# Substitutions in a minibinder against a Streptomyces protein

The target is a ketopantoate reductase C-terminal domain-containing protein from Streptomyces.

Target sequence: MERIRAVLEAAGIDAPVPERVMTAMWHKWVFITTFGAVTSLMRGTVGDVYDTPGGPALGPAVLDEAAAVAAAAGHPVPEEERAATLAVVSASGSPMVPSLYRDLTAGHPTEVEHLFGDLTDRARDFNVATPLLDLATLHLRVHQRRVGAPAAGL

Starting binder: SDDEEFEEIFEFMYLFLVFKRKERLEKGGKYLTAEEIDKKTEKYFKKFLKAFKEYESEEGGDDDSDFDFSDDVISSLYKKFRFFLILIFA

Structure prediction before any mutation:
């Protein structure tokens, strides 16, 4: 740890090292899948979803699914992190969309399997129910089938 | 646990990828598309292994011949590296 930090600092890299890298990566995974699911399922920005009647409930519901998987994996999401995530993914008037949404709306392949497929596989292994994440995964897989068909098919 | 034994290489992996992301953004690079992920993962993973090997070798100087990962370990590191890359570059 200190050796790696020293080498990177000598190379001019000034980046903080999380004390628990795997926990930090799990929290980022929860954030990205919540952000991706909200925008891809609804085909809109964060603000488009939030400002639609019924929309404010979606972010918290998806987040709680992903956070339950993270908790089962030994990486619970603290309340402060949950609130910080919702401040981004469930916010009135926000024009924010993730790179997943940009790929989706451009008609390009997405990283559905690495972001959602792997997470929902973990959910199955832990017996955690993730109906909204499962729906987002199905939606994105249908998209992949439609845009990826010319080479090999299924 | 086994995760504690790999903690140092995961820390190096994280910092390596944060550096590569910063370097890309400084050169005016855009966000990685899904199509770019596979090619960048392969390219950056080769550089990561070389950098980690040099890091380990410079500390001891005597372990260059003993620092060979098995194919199973390489495959596991590649999967973890791809996971980190996707999340860090997202």
């Amino acid at each position: 740890m200190e050796r790696i930090r020293a080498v990177l600092e000598a190379a001019g890299i000034d980046a903080p090292v999380p004390e628990r890298v795997m926990t930090a990566m799990w929290h980022k995974w929860v954030f990205i899948t919540t952000f991706g699911a909200v925008t891809s399922l609804m085909r809109g920005t964060v603000g488009d979803v939030y400002d639609t009647p019924g929309g404010p409930a979606l972010g918290p519901a998806v987040l709680d699914e992903a956070a339950a998987v993270a908790a089962a994996a030994g990486h619970p999401v603290p309340e402060e992190e949950r609130a910080a995530t919702l401040a981004v993914v469930s916010a009135s008037g926000s024009p924010m969309v993730p790179s997943l949404y940009r790929d989706l709306t451009a008609g390009h392949p997405t990283e559905v399997e690495h972001l959602f497929g792997d997470l929902t596989d973990r959910a199955r292994d832990f017996n955690v129910a993730t109906p909204l994440l499962d729906l987002a995964t199905l939606h994105l897989r249908v998209h992949q089938r439609r845009v990826g068909a010319p080479a090999a098919g299924l | 646990s086994d995760d504690e034994e790999f903690e140092e290489i995961f820390e190096f992996m994280y910092l390596f990828l944060v550096f590569k992301r910063k370097e890309r953004l400084e050169k005016g690079g855009k966000y990685l598309t899904a199509e770019e992920i596979d090619k960048k993962t392969e390219k950056y993973f080769k550089k990561f292994l070389k950098a980690f090997k040099e890091y380990e070798s410079e500390e001891g100087g005597d372990d260059d011949s003993d620092f060979d990962f098995s194919d199973d370990v390489i495959s596991s590191l590649y999967k973890k590296f791809r996971f980190f890359l996707i999340l860090i570059f997202a």

All structures and effects here come from computation, not from experiment.

1. Can I order E35D with F83Y without losing binding? No, predicted binding drops sharply. In the starting binder, E35 touches target P109 and F83 lies against target W29. The variant has no reliable placement, so neither the shorter acid nor the added hydroxyl can be singled out.

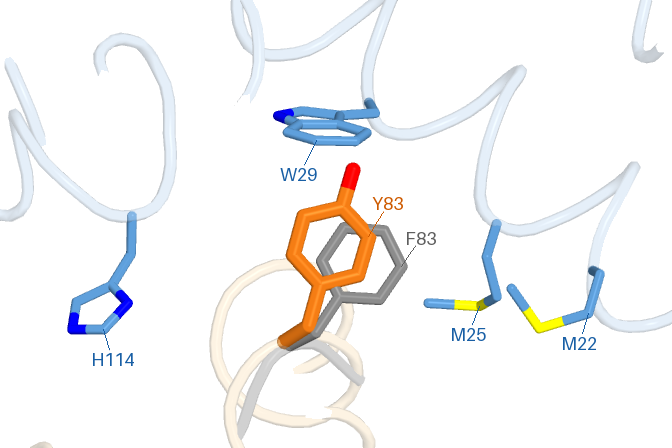
F83Y overlaid on the earlier pose, with the old side chain gray, the new orange, and target M22, M25, W29 and H114 blue. Here and below, any dashes link polar atoms that lie close in one sampled model; the description keeps to bonds found in a majority of the models.

2. Could you tell me whether E8Y with F84L improves or spoils binding? It is predicted to spoil it badly. Binder E8 forms a salt bridge with target R3, and F84 covers target V21, M22 and M25. Losing the charge or the broad ring could explain why no convincing complex emerges.

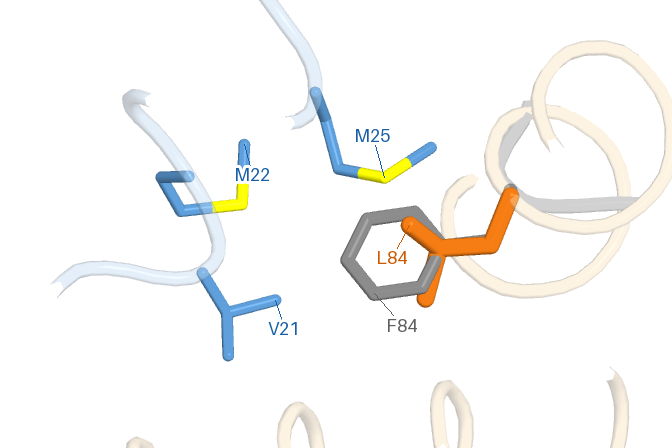
F84L overlaid on the earlier pose, beside target V21, M22 and M25.

3. How does L87Y with A90D look for binding? Very poor; modelled binding deteriorates greatly, leaving the pose uncertain. Binder L87 sits among target M25, W29 and I32, and A90 also meets that isoleucine. This nonpolar patch may resist a larger ring, a charge, or both.

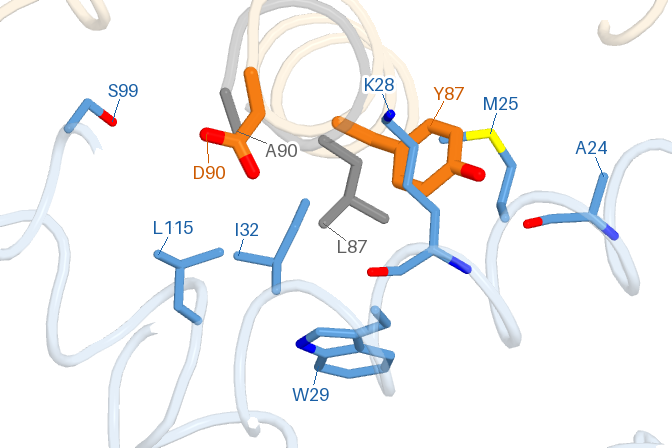
L87Y and A90D overlaid on the earlier pose, near target M25, W29 and I32.

4. Would you expect F19Q with A90N to loosen the binder's hold? No, the predicted hold tightens, and this becomes the working design. Binder Q19 touches target I13, as the phenylalanine does. At the binder's tip, N90 keeps the contact with target I32 and adds a hydrogen bond to target S99, a plausible but unisolated source of the gain.

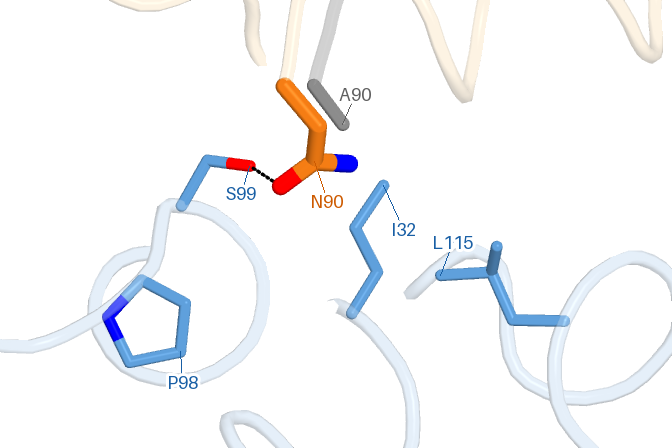
A90N beside target I32 and S99.

5. Is E59L with F84W worth making? Not for binding; little change is expected. Binder W84 covers the same three target residues as F84, while L59 gives up a salt bridge to target R3. The effects may cancel, or both may be small.

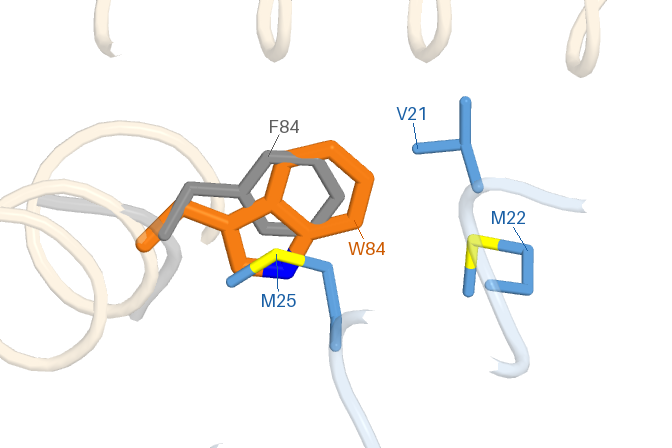
F84W beside target V21, M22 and M25.

6. Does A34L with F83M raise binding? It doesn't; predicted binding falls. Binder A34 nestles against target T110 and E111, its backbone hydrogen-bonded to target D103. Leucine keeps only the E111 contact, perhaps because its bulk prevents a close approach. Binder M83 retains target W29 and reaches H114, though losing the aromatic ring may also cost something.

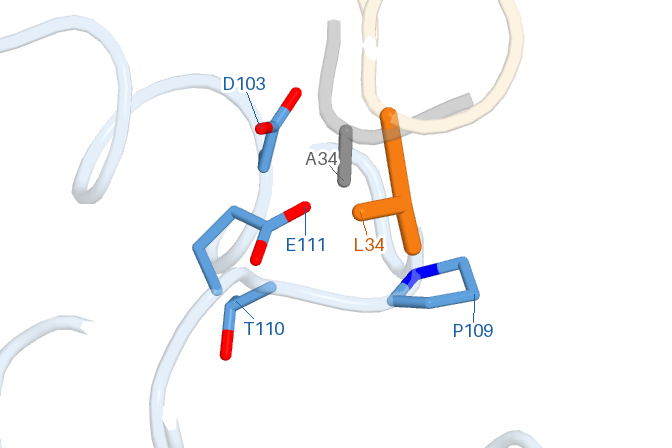
A34L beside target D103, T110 and E111.

7. Can I order E11K with R82I without losing binding? Yes, binding is expected to hold steady, and the working design stays unchanged. Binder K11 adds target V17 to contacts with M1 and V21. Binder I82 still touches target H114, but loses arginine's hydrogen bond to it and the salt bridge to target E111. Those bonds seem dispensable or compensated here.

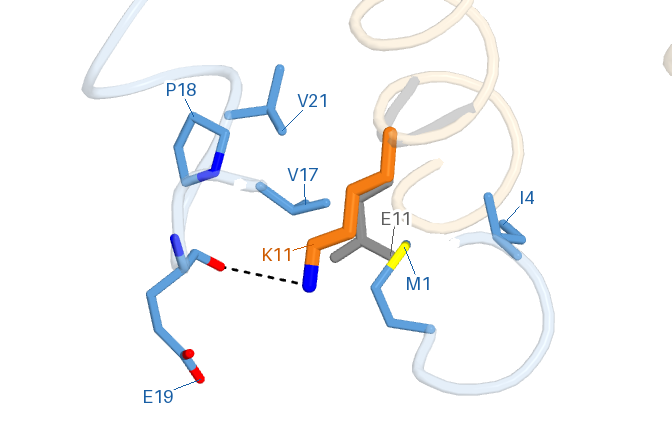
E11K beside target M1, V17 and V21.

8. Could you tell me whether L15A with E58L improves or spoils binding? It is predicted to improve it, and both substitutions join the working design. Binder A15 keeps target L8 but releases V17, while position 58 goes from grazing target V7 to no lasting contact. Binder E11 now reaches target I4 and V17, and binder F12 reaches target V7, so the smaller alanine may let the first helix settle differently.

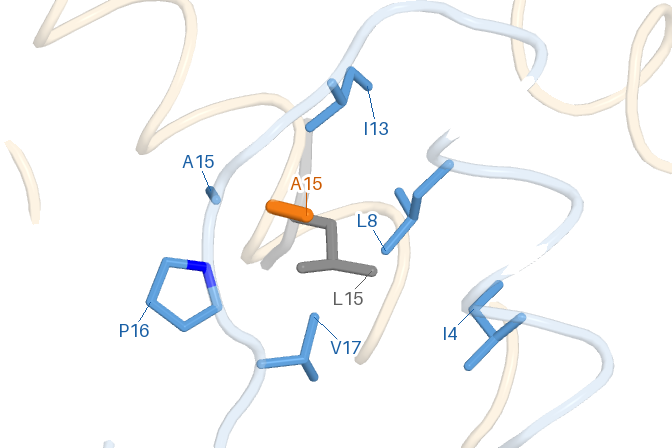
L15A beside target L8 and V17.

9. How does Y55K with E56V look for binding? Very poor; computed binding falls steeply and the binder shifts. Binder K55 loses tyrosine's packing against target A10 and A11, while V56 trades a salt bridge with target R3 for contacts with M1 and I4. Adding a positive charge and removing a negative one near that arginine is probably unfavorable.

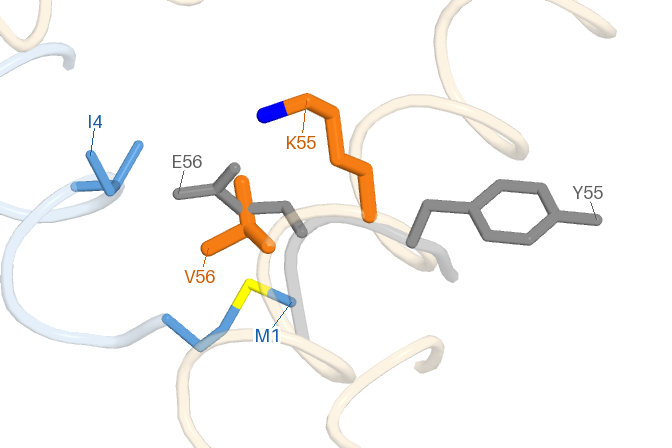
Y55K and E56V near target M1 and I4, with the old binder overlaid on the new pose.

10. Would you expect A15S with E56D to loosen the hold? Yes, the modelled hold loosens greatly, and the pose moves. Binder S15 loses touch with target L8, and D56 fails to keep the bridge to target R3. A hydroxyl may suit the nonpolar surface poorly, and aspartate may be too short.

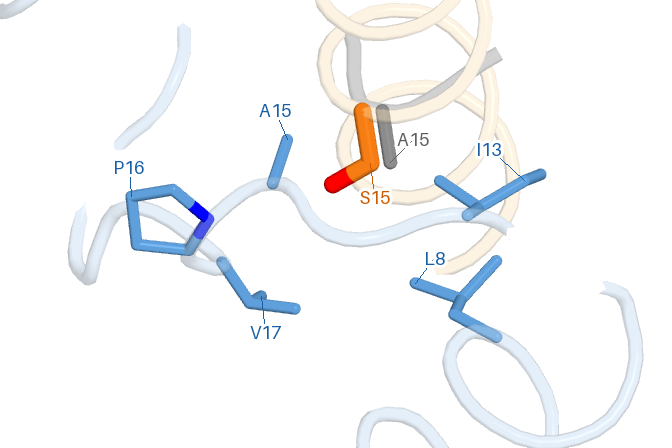
A15S near target L8, I13 and V17.

11. Is Y31H with E56L worth making? Probably not; binding is predicted to fall. In the binder's loop, H31 preserves tyrosine's contact with target S99 and hydrogen bond to D103, but no longer meets R102. Binder L56 cannot pair with target R3. Either loss could matter.

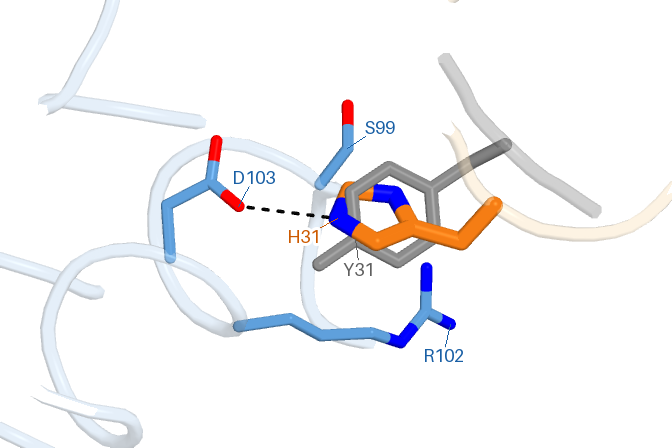
Y31H near target S99, R102 and D103.

12. Does E11L with F84M raise binding? It doesn't; predicted binding is far lower. Binder L11 loses target I4 while keeping its other partners. Binder M84 holds only target M25, leaving V21 and M22, which suggests that a flexible chain cannot replace the ring's broad face.

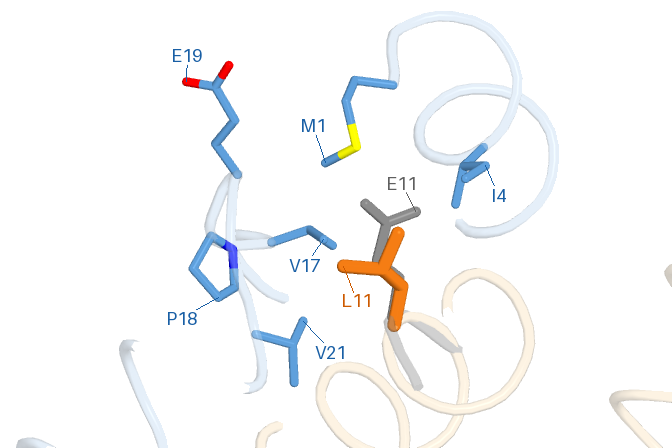
E11L near target M1, I4, V17 and V21.

13. Can I order Q19K with F84L without losing binding? No, a large drop is predicted. Binder K19 keeps target I13 and gains a hydrogen bond to the backbone of target G12. Binder L84, however, loses target V21 and M22, as methionine does, making position 84 the likelier cause.

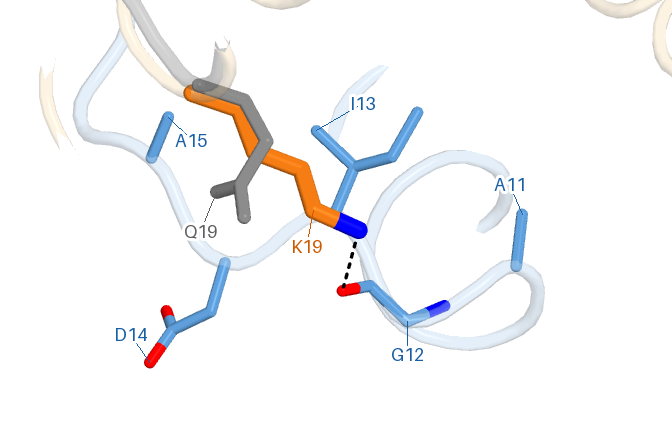
Q19K beside target G12 and I13.

14. Could you tell me whether D3T with R82Y improves or spoils binding? It is expected to spoil it. Binder position 3 makes no lasting contact either way. Binder Y82 touches target H114 but lacks arginine's bonds to it and to target E111. Isoleucine loses those too without a net penalty, so the lost bonds alone do not explain this result.

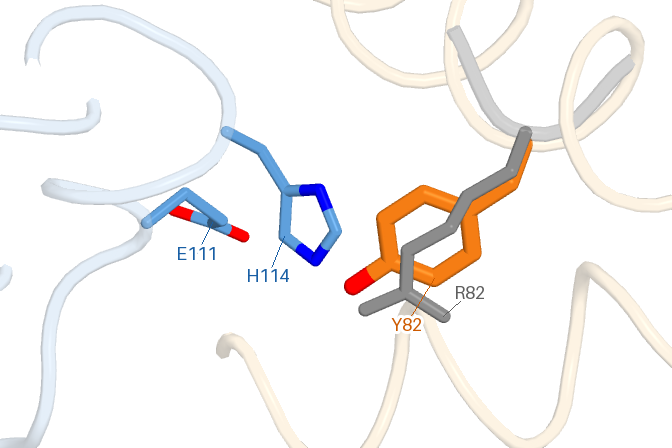
R82Y beside target E111 and H114.

15. How does F84W with I86L look for binding? Promising: predicted binding improves, and both enter the working design. Binder W84 keeps target V21, M22 and M25, while L86 retains target L115 and exchanges H114 for E111. Since F84W brings no net gain in design 5, leucine or the combination may be responsible, unless E59L masks a benefit there.

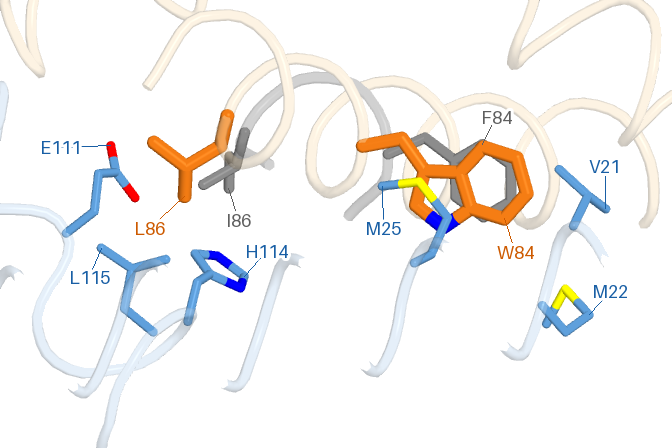
F84W and I86L with target V21, M22, M25, E111, H114 and L115.

16. Would you expect A34K with E59L to loosen the hold? No, the predicted hold is about the same, and neither is kept. Binder K34 loses target D103 and T110, and L59 replaces its salt bridge with packing against target R3 and V7. New hydrogen bonds from binder Q19 and Y31 to target D14 and D103, respectively, may compensate.

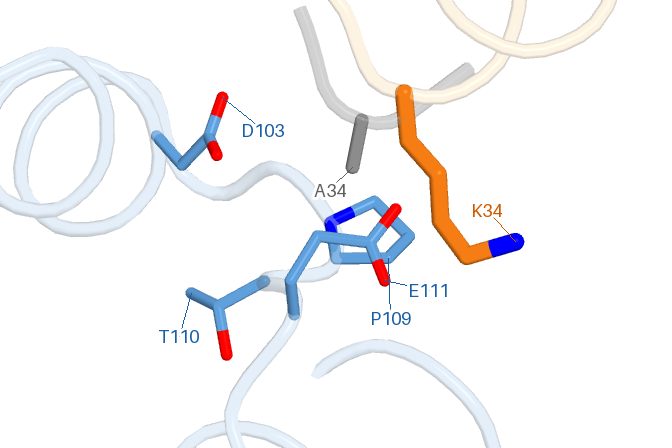
A34K near target D103, T110 and E111.

17. Is E56I with L86N worth making? Probably not; binding is predicted to fall sharply. Binder I56 loses the bridge to target R3. Binder N86 forms a hydrogen bond with target E111 but gives up leucine's packing against E111 and L115. The new bond apparently cannot repay these losses.

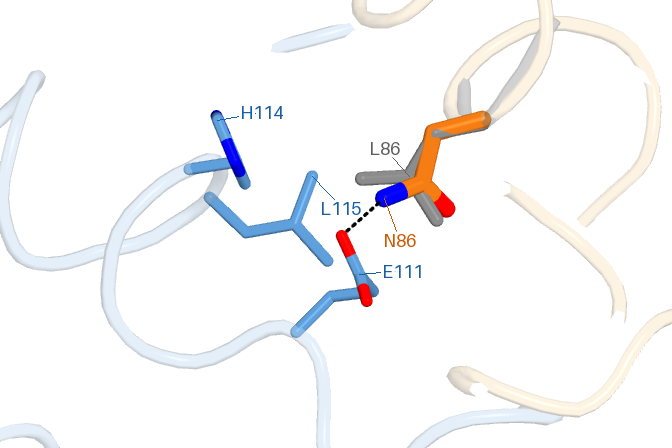
L86N near target E111, H114 and L115.

The best overall is design 15, which carries L15A, F19Q, E58L, F84W, I86L and A90N. Its interface is confidently modelled, and its predicted binding is far better than the starting binder's.

Final binder: SDDEEFEEIFEFMYAFLVQKRKERLEKGGKYLTAEEIDKKTEKYFKKFLKAFKEYESLEGGDDDSDFDFSDDVISSLYKKFRFWLLLIFN

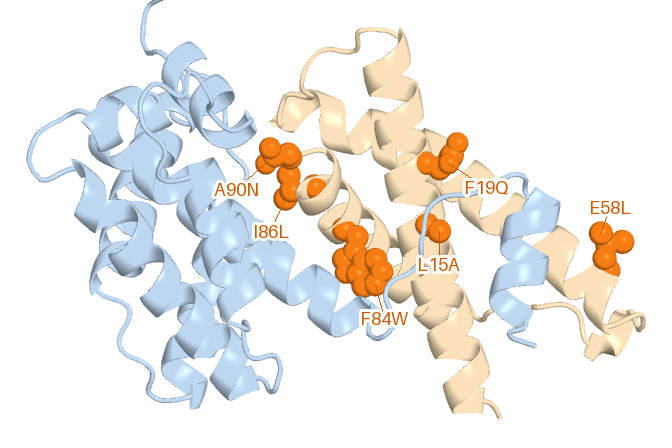
The final complex, with the target pale blue, the binder pale orange and the side chains that differ from the start as orange spheres.

The predictions favor a nonpolar face on the binder's third helix: an aromatic ring at 84 spanning target V21, M22 and M25, binder F83 and L87 against target W29, and leucine at 86 against target L115. On the first helix, they favor alanine at 15 beside target L8, with binder F12 covering the neighboring nonpolar surface. Glutamine at 19 and asparagine at 90 are favored as a pair.

Around target R3, the favored design places glutamates at binder positions 8, 56 and 59. Every design that replaces E56 fares worse, whereas E59 appears more forgiving. Tyrosines at binder positions 31 and 55 are reasonable to keep, while A34 and R82 each tolerate one of the replacements tried.

The predictions argue against leucine or methionine at 84, small polar residues at 15 or 86, and a shortened or missing acid at 56. Because every substitution is tested alongside another, each single-position preference remains an inference.